The starting design is a 63-residue minibinder with three helices, set against a helical face of the lysozyme inhibitor LprI-like N-terminal domain-containing protein from Pseudoleptotrichia goodfellowii.

Target sequence: MKKVFLLFLLFSLMAFAGYKEDLEKRMKIVEKGINKDTESTAEAVDAQVKTYEAWDKEMNIVYKKLINKIEEIEKKYGEEYKGFKASLIKTQKSWVEFRDNEADFSQRPFGRGSMGRVIRAGTRAEMTKDRALELAEYYDEVSEF

Starting binder: MTIEEYLAARRRHLIDDEGGVTSPDPESLRRRAAAAGLDPDDLTEEQAEAVADAYFAEYFDDE

The predicted pose of the binder on its target:
């Protein structure tokens, strides 16, 4: 009984992966398409920019979903969750500023030529991917409210 | 000014009322400026604004 129940729960979790895991799966396909035929530094910059733009769109989609869910929580549970939405807005604004500053810094050792531009665009893409997935994880967590 | 200088100065105004962010990659704006016959390292503020406005017009049309 317990082994069968545990196996059913594990299967259900894998079959119903939530928003974060769905996003990871979709974006693996997108990233493969973007990076398929990268042969020059100019093509590498372009691929990183396209990767950044794809993840930036996804990050903002999940961010808006998270905002809406948090608004529902504040309305339903009142004072206990007062300030939840404001806290998310504050941290996202701080994170955007940090991301942009970090990308600018990461470029510095490589200069302002093609190599530096690849590094800057790549840093923006990777940080935005990580943040989109982090917000997706928060969204999955708060969706159990 | 450079595209990078423009973005740094305007970054605070790209955040909407609820903290959502659309921040163009500097390389996207540099490419658009070059396509318009401009030098992405030597723009007037008006030229940089025009490049960014065109980018956002296209960006929001695809939504």
């Amino acid at each position: 009984m317990k082994k069968v129940f545990l196996l059913f729960l594990l299967f259900s979790l894998m079959a119903f992966a939530g928003y974060k895991e769905d996003l990871e799966k979709r974006m693996k396909i997108v990233e493969k398409g973007i990076n398929k035929d990268t042969e020059s530094t100019a093509e590498a910059v372009d691929a990183q920019v396209k990767t950044y733009e794809a993840w930036d769109k996804e990050m903002n989609i999940v961010y808006k979903k998270l905002i809406n869910k948090i608004e529902e929580i504040e309305k339903k549970y009142g004072e206990e969750y007062k300030g939840f939405k404001a806290s998310l807005i504050k941290t996202q604004k701080s994170w955007v500023e940090f991301r942009d500053n970090e990308a600018d810094f990461s470029q510095r050792p490589f200069g302002r030529g093609s190599m530096g531009r690849v590094i800057r665009a790549g840093t923006r893409a990777e940080m935005t991917k990580d943040r989109a997935l982090e917000l997706a994880e928060y969204y999955d967590e708060v969706s159990e409210f | 000014m450079t595209i990078e200088e423009y973005l740094a100065a305007r970054r605070r105004h790209l955040i909407d009322d609820e903290g959502g962010v659309t921040s163009p990659d500097p390389e996207s704006l540099r490419r658009r400026a070059a396509a318009a016959g401009l030098d992405p390292d030597d723009l007037t503020e008006e030229q940089a604004e025009a490049v960014a406005d065109a980018y956002f017009a296209e960006y929001f049309d695809d939504e």

The long loop after the binder's first helix lies across the target, hydrogen bonding through its backbone to target Y52, N60, Y63 and R124. Binder helix 1 reaches target D100 and R120, helix 2 rests on V45, V49 and nearby arginines, and helix 3 meets E53 and K57. All structures and binding changes here are computed predictions, not measurements. Substitutions are always in the binder.

## Round 1: E4I+G19N+S23A

Binder E4 forms a salt bridge with target R120, G19 grazes target Y63, I89, Q92 and K93, and the S23 backbone bonds to target Y52 and R124. Predicted binding is reduced, and the starting design stays. The model cannot place this variant reliably, so there are no new contacts to read. Losing the charge at position 4 is one possible cause.

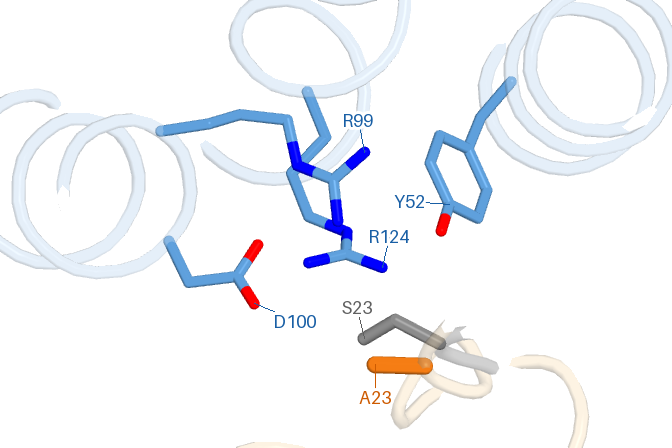
S23A near target Y52, R99, D100 and R124, with the old side chain gray, the new one orange and target residues blue. These views use one predicted model apiece and draw its polar contacts as dashes; the description keeps to bonds found in a majority of the models.

## Round 2: S23V

Loop residue S23, whose backbone bonds to target Y52 and R124, now changes alone. The modelled interaction gets much stronger, and S23V is carried forward.

V23 keeps the same backbone bonds, while binder R11 gains packing against target V96 and E97 and a salt bridge to E97. Valine's branched side chain favors an extended backbone, so it may hold the loop in a shape that also seats helix 1 better.

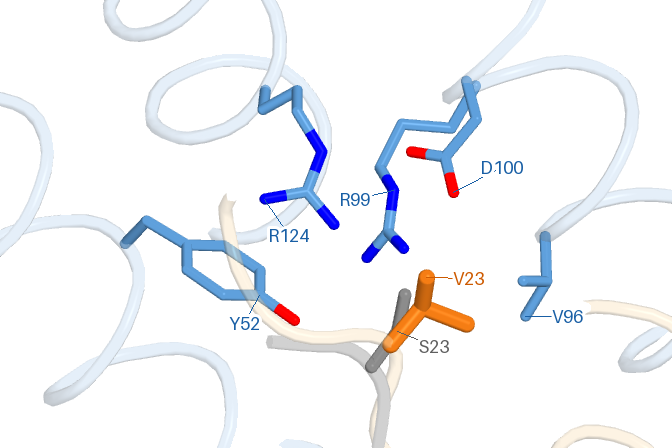
S23V with target Y52, V96, R99, D100 and R124.

## Round 3: R30E

R30, in binder helix 2, puts a positive charge close to target R120. Reversing that charge is predicted to weaken binding relative to the S23V design.

E30 does pair with R120, but binder E4 stops packing there and lies near target D104, a like charge, while bridging to target R112. Binder R11 also loses its bridge to target E97. The new pair may cost more in rearrangement than it returns.

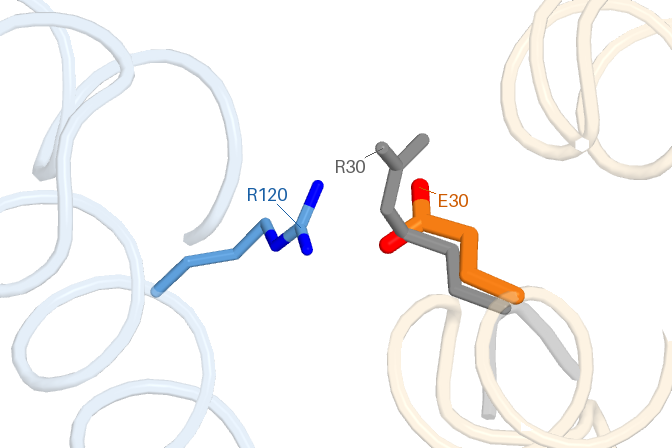
R30E beside target R120.

## Round 4: R31I+Y59F+D62N

Binder R31 pairs with target D46. In helix 3, Y59 lies against target E53 and K57 and hydrogen bonds to D56 and the E53 backbone, while D62 only brushes K57. By the model, this variant is far less likely to bind.

I31 rests on target V49, N62 remains marginal, and F59 keeps only the K57 contact. Binder T22 also lets go of D56. Removing the tyrosine hydroxyl may leave this acidic patch short of partners, though its effect is not isolated.

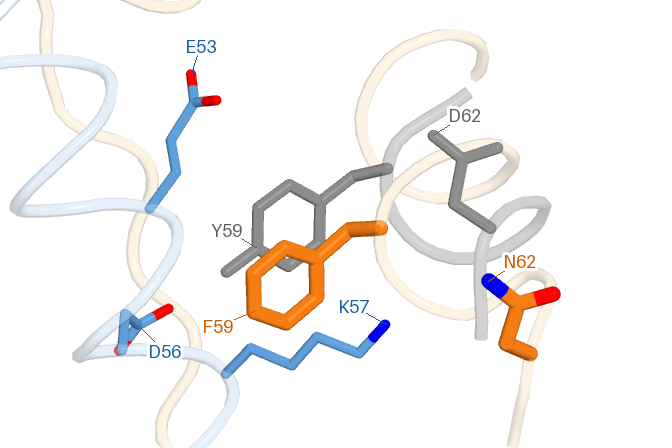
Y59F and D62N with target E53, D56 and K57.

## Round 5: E18Q+G20V+E27L

In the loop, E18 pairs with target K85, and G20 sits at the edge of target N60, Y63 and K64. Binder E27 covers target V45 and V49 and bridges to R117 and R120. The combination is computed to be highly unfavorable.

No dependable bound structure emerges. Leucine cannot replace glutamate's attraction to the arginines, and valine could restrict a bend that glycine allows, but both explanations are conjecture.

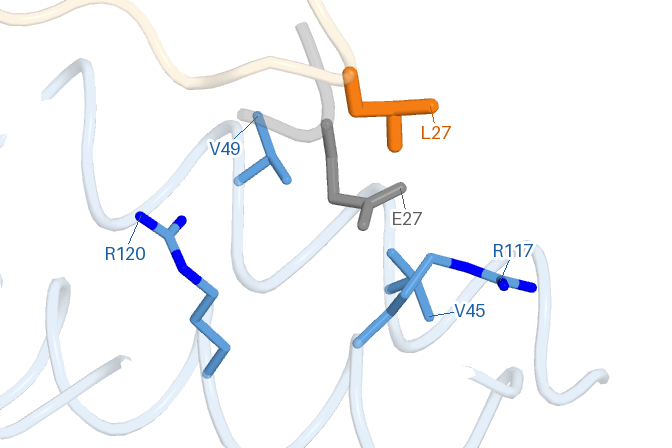
E27L among target V45, V49, R117 and R120.

## Round 6: R31H

This substitution replaces the helix 2 arginine that pairs with target D46. Predicted binding is essentially unchanged, and the S23V design remains the best so far. H31 has no persistent partner on the target, which suggests that the D46 salt bridge contributes little. Exposed ion pairs often do little because water solvates both charges well.

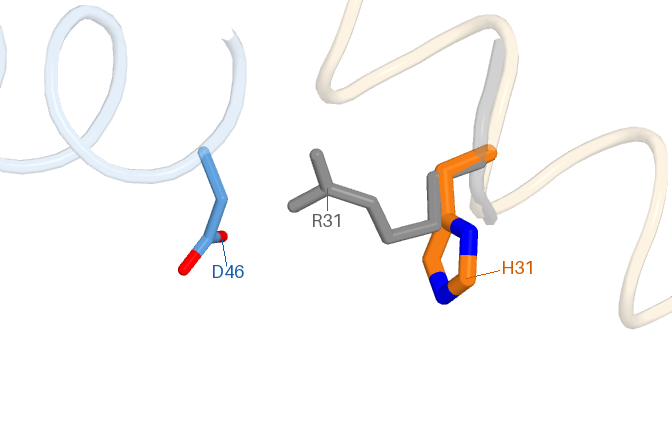
R31H beside target D46.

## Round 7: E4Q+T22R+D62E

Binder E4 pairs with target R120, T22 hydrogen bonds to target D56 and N60, and D62 skims target K57. The modelled interaction gets much weaker.

Q4 hardly reaches R120, and E62 stays peripheral. R22 forms a salt bridge with D56 and lies against N60, but the threonine's hydrogen bonds are gone. Either neutralizing position 4 or fitting a long side chain into a close-lying loop could be responsible.

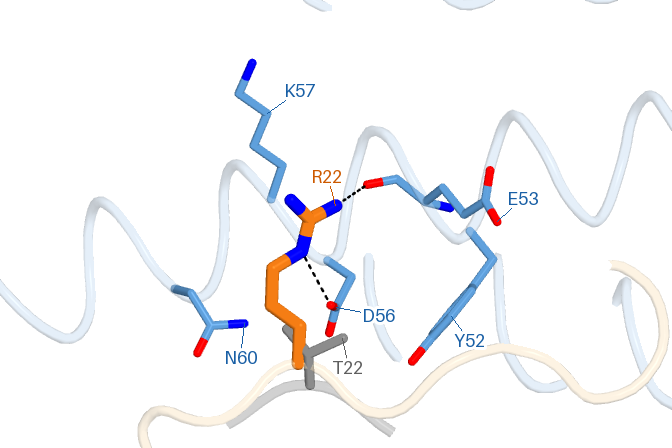
T22R with target Y52, E53, D56, K57 and N60.

## Round 8: E4D+R12H+P26R

Binder E4 and P26 both lean on target R120, with P26 also touching R124. Binder R12 has only a glancing contact with target E97. Predicted binding is sharply reduced.

The shorter D4 has no lasting target contact, and H12 remains at the fringe. R26 bridges to target D104 but brings positive charge next to R120, which also loses its bridge to binder E27. Disrupting the acidic surroundings of R120 is a likely cause.

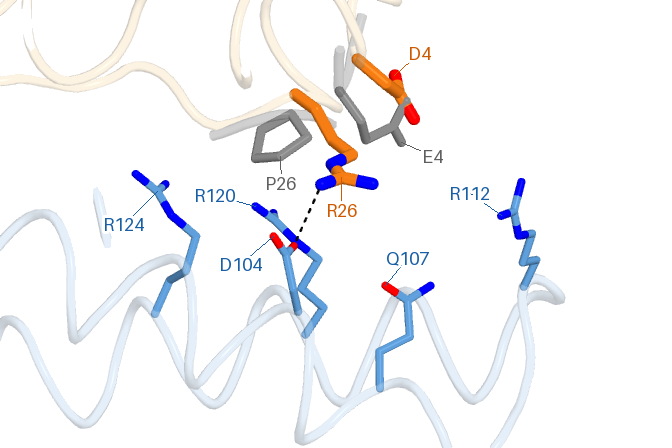
P26R and E4D with target D104, Q107, R112, R120 and R124.

## Round 9: I15G+G20Y+R31E

Binder I15 sits against target K93 and V96, G20 lightly meets target N60, Y63 and K64, and R31 pairs with target D46. Together these substitutions are predicted to weaken binding.

G15 makes a backbone hydrogen bond to K93, Y20 settles on N60, and E31 finds no stable partner. The contacts do not single out a cause. Bulk at position 20 or an acid near D46 could each contribute.

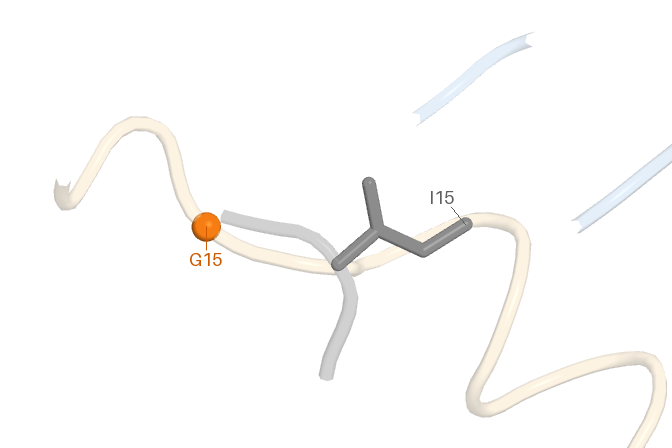
I15G, with the old binder laid onto the new pose and no target residue close enough to draw.

## Round 10: E4F+E18A+Y59F

Binder E4 and E18 form salt bridges with target R120 and K85, respectively, and Y59 hydrogen bonds to target D56 and the E53 backbone. The model finds this variant much less likely to bind.

F4 still touches R120, and F59 still touches target E53 and K57, but their polar bonds are lost. A18 only grazes target K64. Nonpolar contact seems a poor replacement at these charged sites, consistent with round 4.

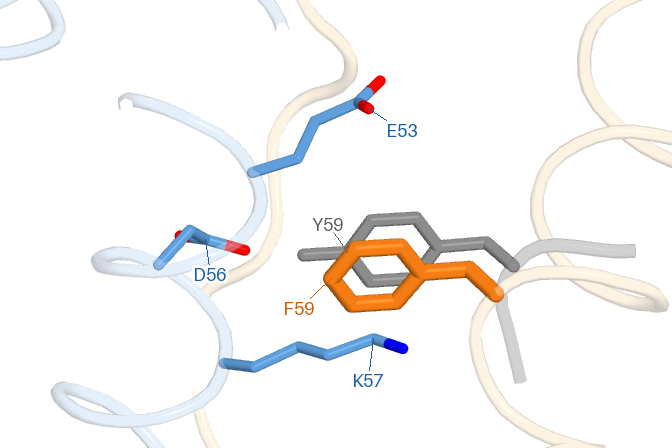
Y59F with target E53, D56 and K57.

## Round 11: R11Y+E18Q+Y55F

Binder R11 stretches along target V96, E97 and D100, pairing with E97 and hydrogen bonding to N101. Binder E18 pairs with target K85, and Y55 bonds to target E53. The change is computed to be unfavorable.

Y11 retains only packing against E97, F55 scarcely meets E53, and the Q18 backbone bonds to target Y63. The lost cation at position 11 and hydroxyl at 55 plausibly matter, since both serve acidic partners.

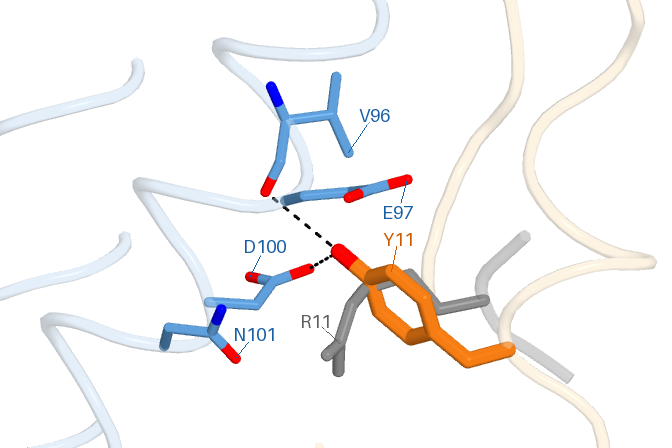
R11Y with target V96, E97, D100 and N101.

## Round 12: D25E

D25, just before binder helix 2, nestles against target V49 and Y52 and pairs with R124. Lengthening it by one methylene is predicted to weaken binding greatly.

E25 keeps those partners and adds a bridge to target R120. However, binder E4 loses its hold on R120, and binder R11 comes off target V96. The longer acid may compete with E4 and unsettle helix 1, so reach appears to matter even when charge is conserved.

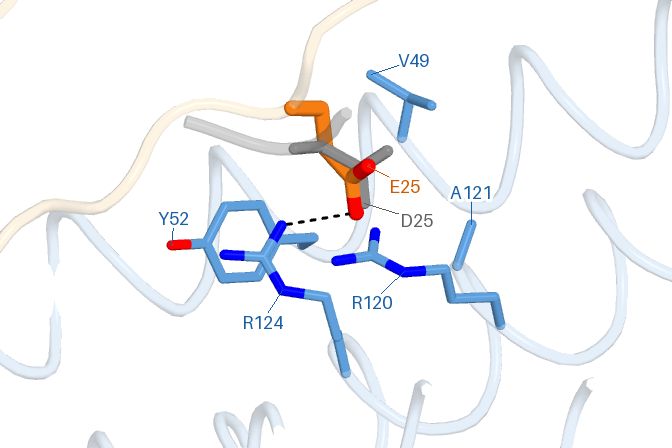
D25E with target V49, Y52, R120, A121 and R124.

## Round 13: V21I

Loop residue V21 contacts target V96 and bonds through its backbone to target N60. The modelled interaction stays about the same, so valine is retained. I21 preserves both contacts and also reaches target Q92, while binder R12 gains a bridge to target E97. The site apparently has room for the extra carbon without rewarding it.

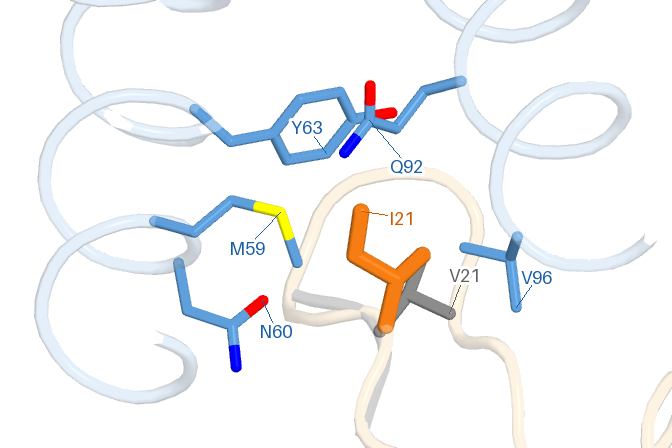
V21I with target M59, N60, Y63, Q92 and V96.

## Round 14: I15G+E18G+Y59R

Binder I15 touches target K93 and V96, E18 pairs with target K85, and Y59 engages target E53, D56 and K57. Predicted binding is improved, and all three substitutions join S23V in the best design so far.

R59 keeps the packing and backbone bond at E53 and forms a salt bridge with D56. Unlike phenylalanine, arginine offers this acidic patch both hydrogen bond donors and a complementary charge. The glycines make little target contact but might let the loop relax. No variant separates these contributions.

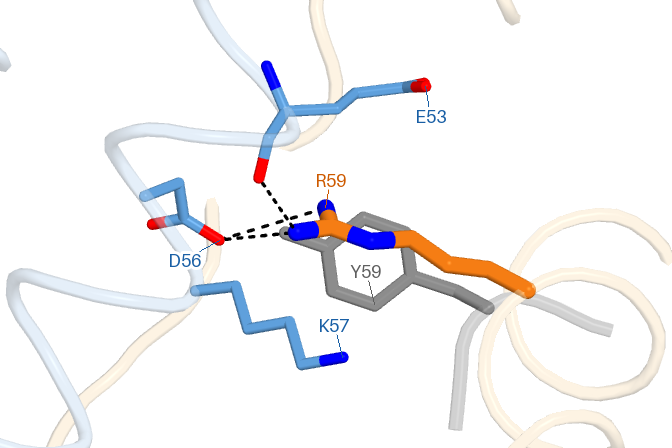
Y59R with target E53, D56 and K57.

## Round 15: D16Y

In the updated design, loop residue D16 hydrogen bonds to target Y63 and lies against Y63 and I89. The substitution is computed to be strongly unfavorable.

Y16 bonds to Y63 through its backbone and rests on target Q92, K93 and V96, while binder V21 loses its contact with V96. The large ring probably shifts the loop and displaces existing packing.

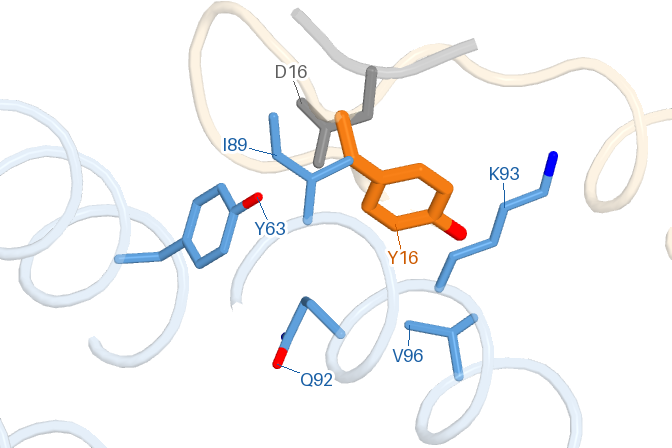
D16Y with target Y63, I89, Q92, K93 and V96.

## Round 16: R11Y+L14M+D16E

Binder R11 now bridges to both target E97 and D100, the L14 backbone bonds to target K93, and D16 holds target Y63 and I89. The modelled interaction gets weaker, and the round 14 design stands.

Y11 makes no sustained contact and M14 only brushes K93. E16 leaves Y63 to pair with K93, and binder V21 again loses target V96. Both replacements of D16 thus seem to disturb the loop, although here the missing arginine may share the blame.

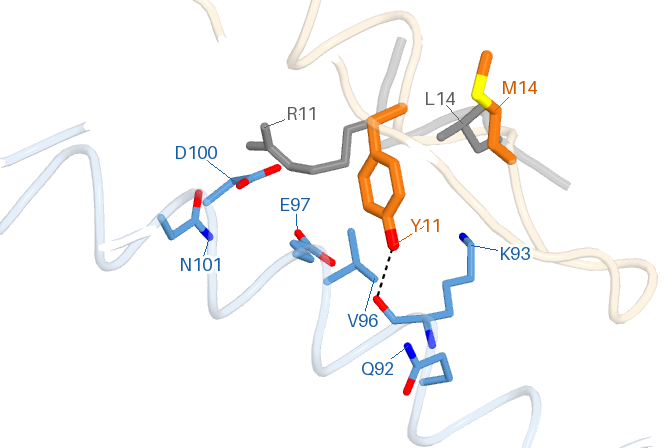
R11Y and L14M with target Q92, K93, V96, E97, D100 and N101.

## The final design and what the target favors

The best design overall is S23V+I15G+E18G+Y59R. By the model it is far more likely to bind than the starting design, and its interface is predicted with confidence.

Final binder: MTIEEYLAARRRHLGDDGGGVTVPDPESLRRRAAAAGLDPDDLTEEQAEAVADAYFAERFDDE

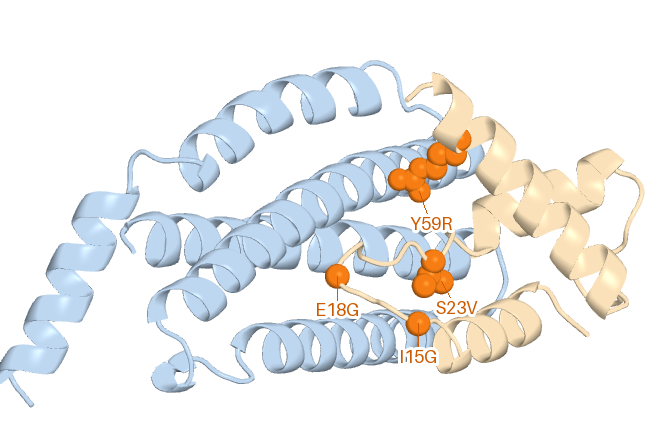
The final complex, with the target pale blue, the binder pale orange and side chains that differ from the start as orange spheres.

The predictions favor a binder loop whose backbone bonds to target Y52, N60 and R124. Valine at binder position 23 gives the clearest gain, and position 21 accepts valine or isoleucine against target V96. Short aspartates suit binder positions 16 and 25, and T22 supplies hydrogen bonds to target D56 and N60.

Around the loop, they favor matching charges. Binder E4, D25 and E27 face target R117, R120 and R124, with binder P26 packed alongside. Binder R11 serves target E97 and D100, while the donors Y55 and R59 serve target E53 and D56. Apart from D25, support for these assignments comes from contacts and combined substitutions. The side chains of binder I15 and E18, and the salt bridge from R31, appear dispensable.

The predictions argue against lengthening binder D25, placing an aromatic ring at 16, or adding an acid at 30, each of which gains a contact while disturbing others. With less certainty, they also disfavor removing the charges at binder positions 4, 11 and 27 or the hydrogen bond donors at 55 and 59.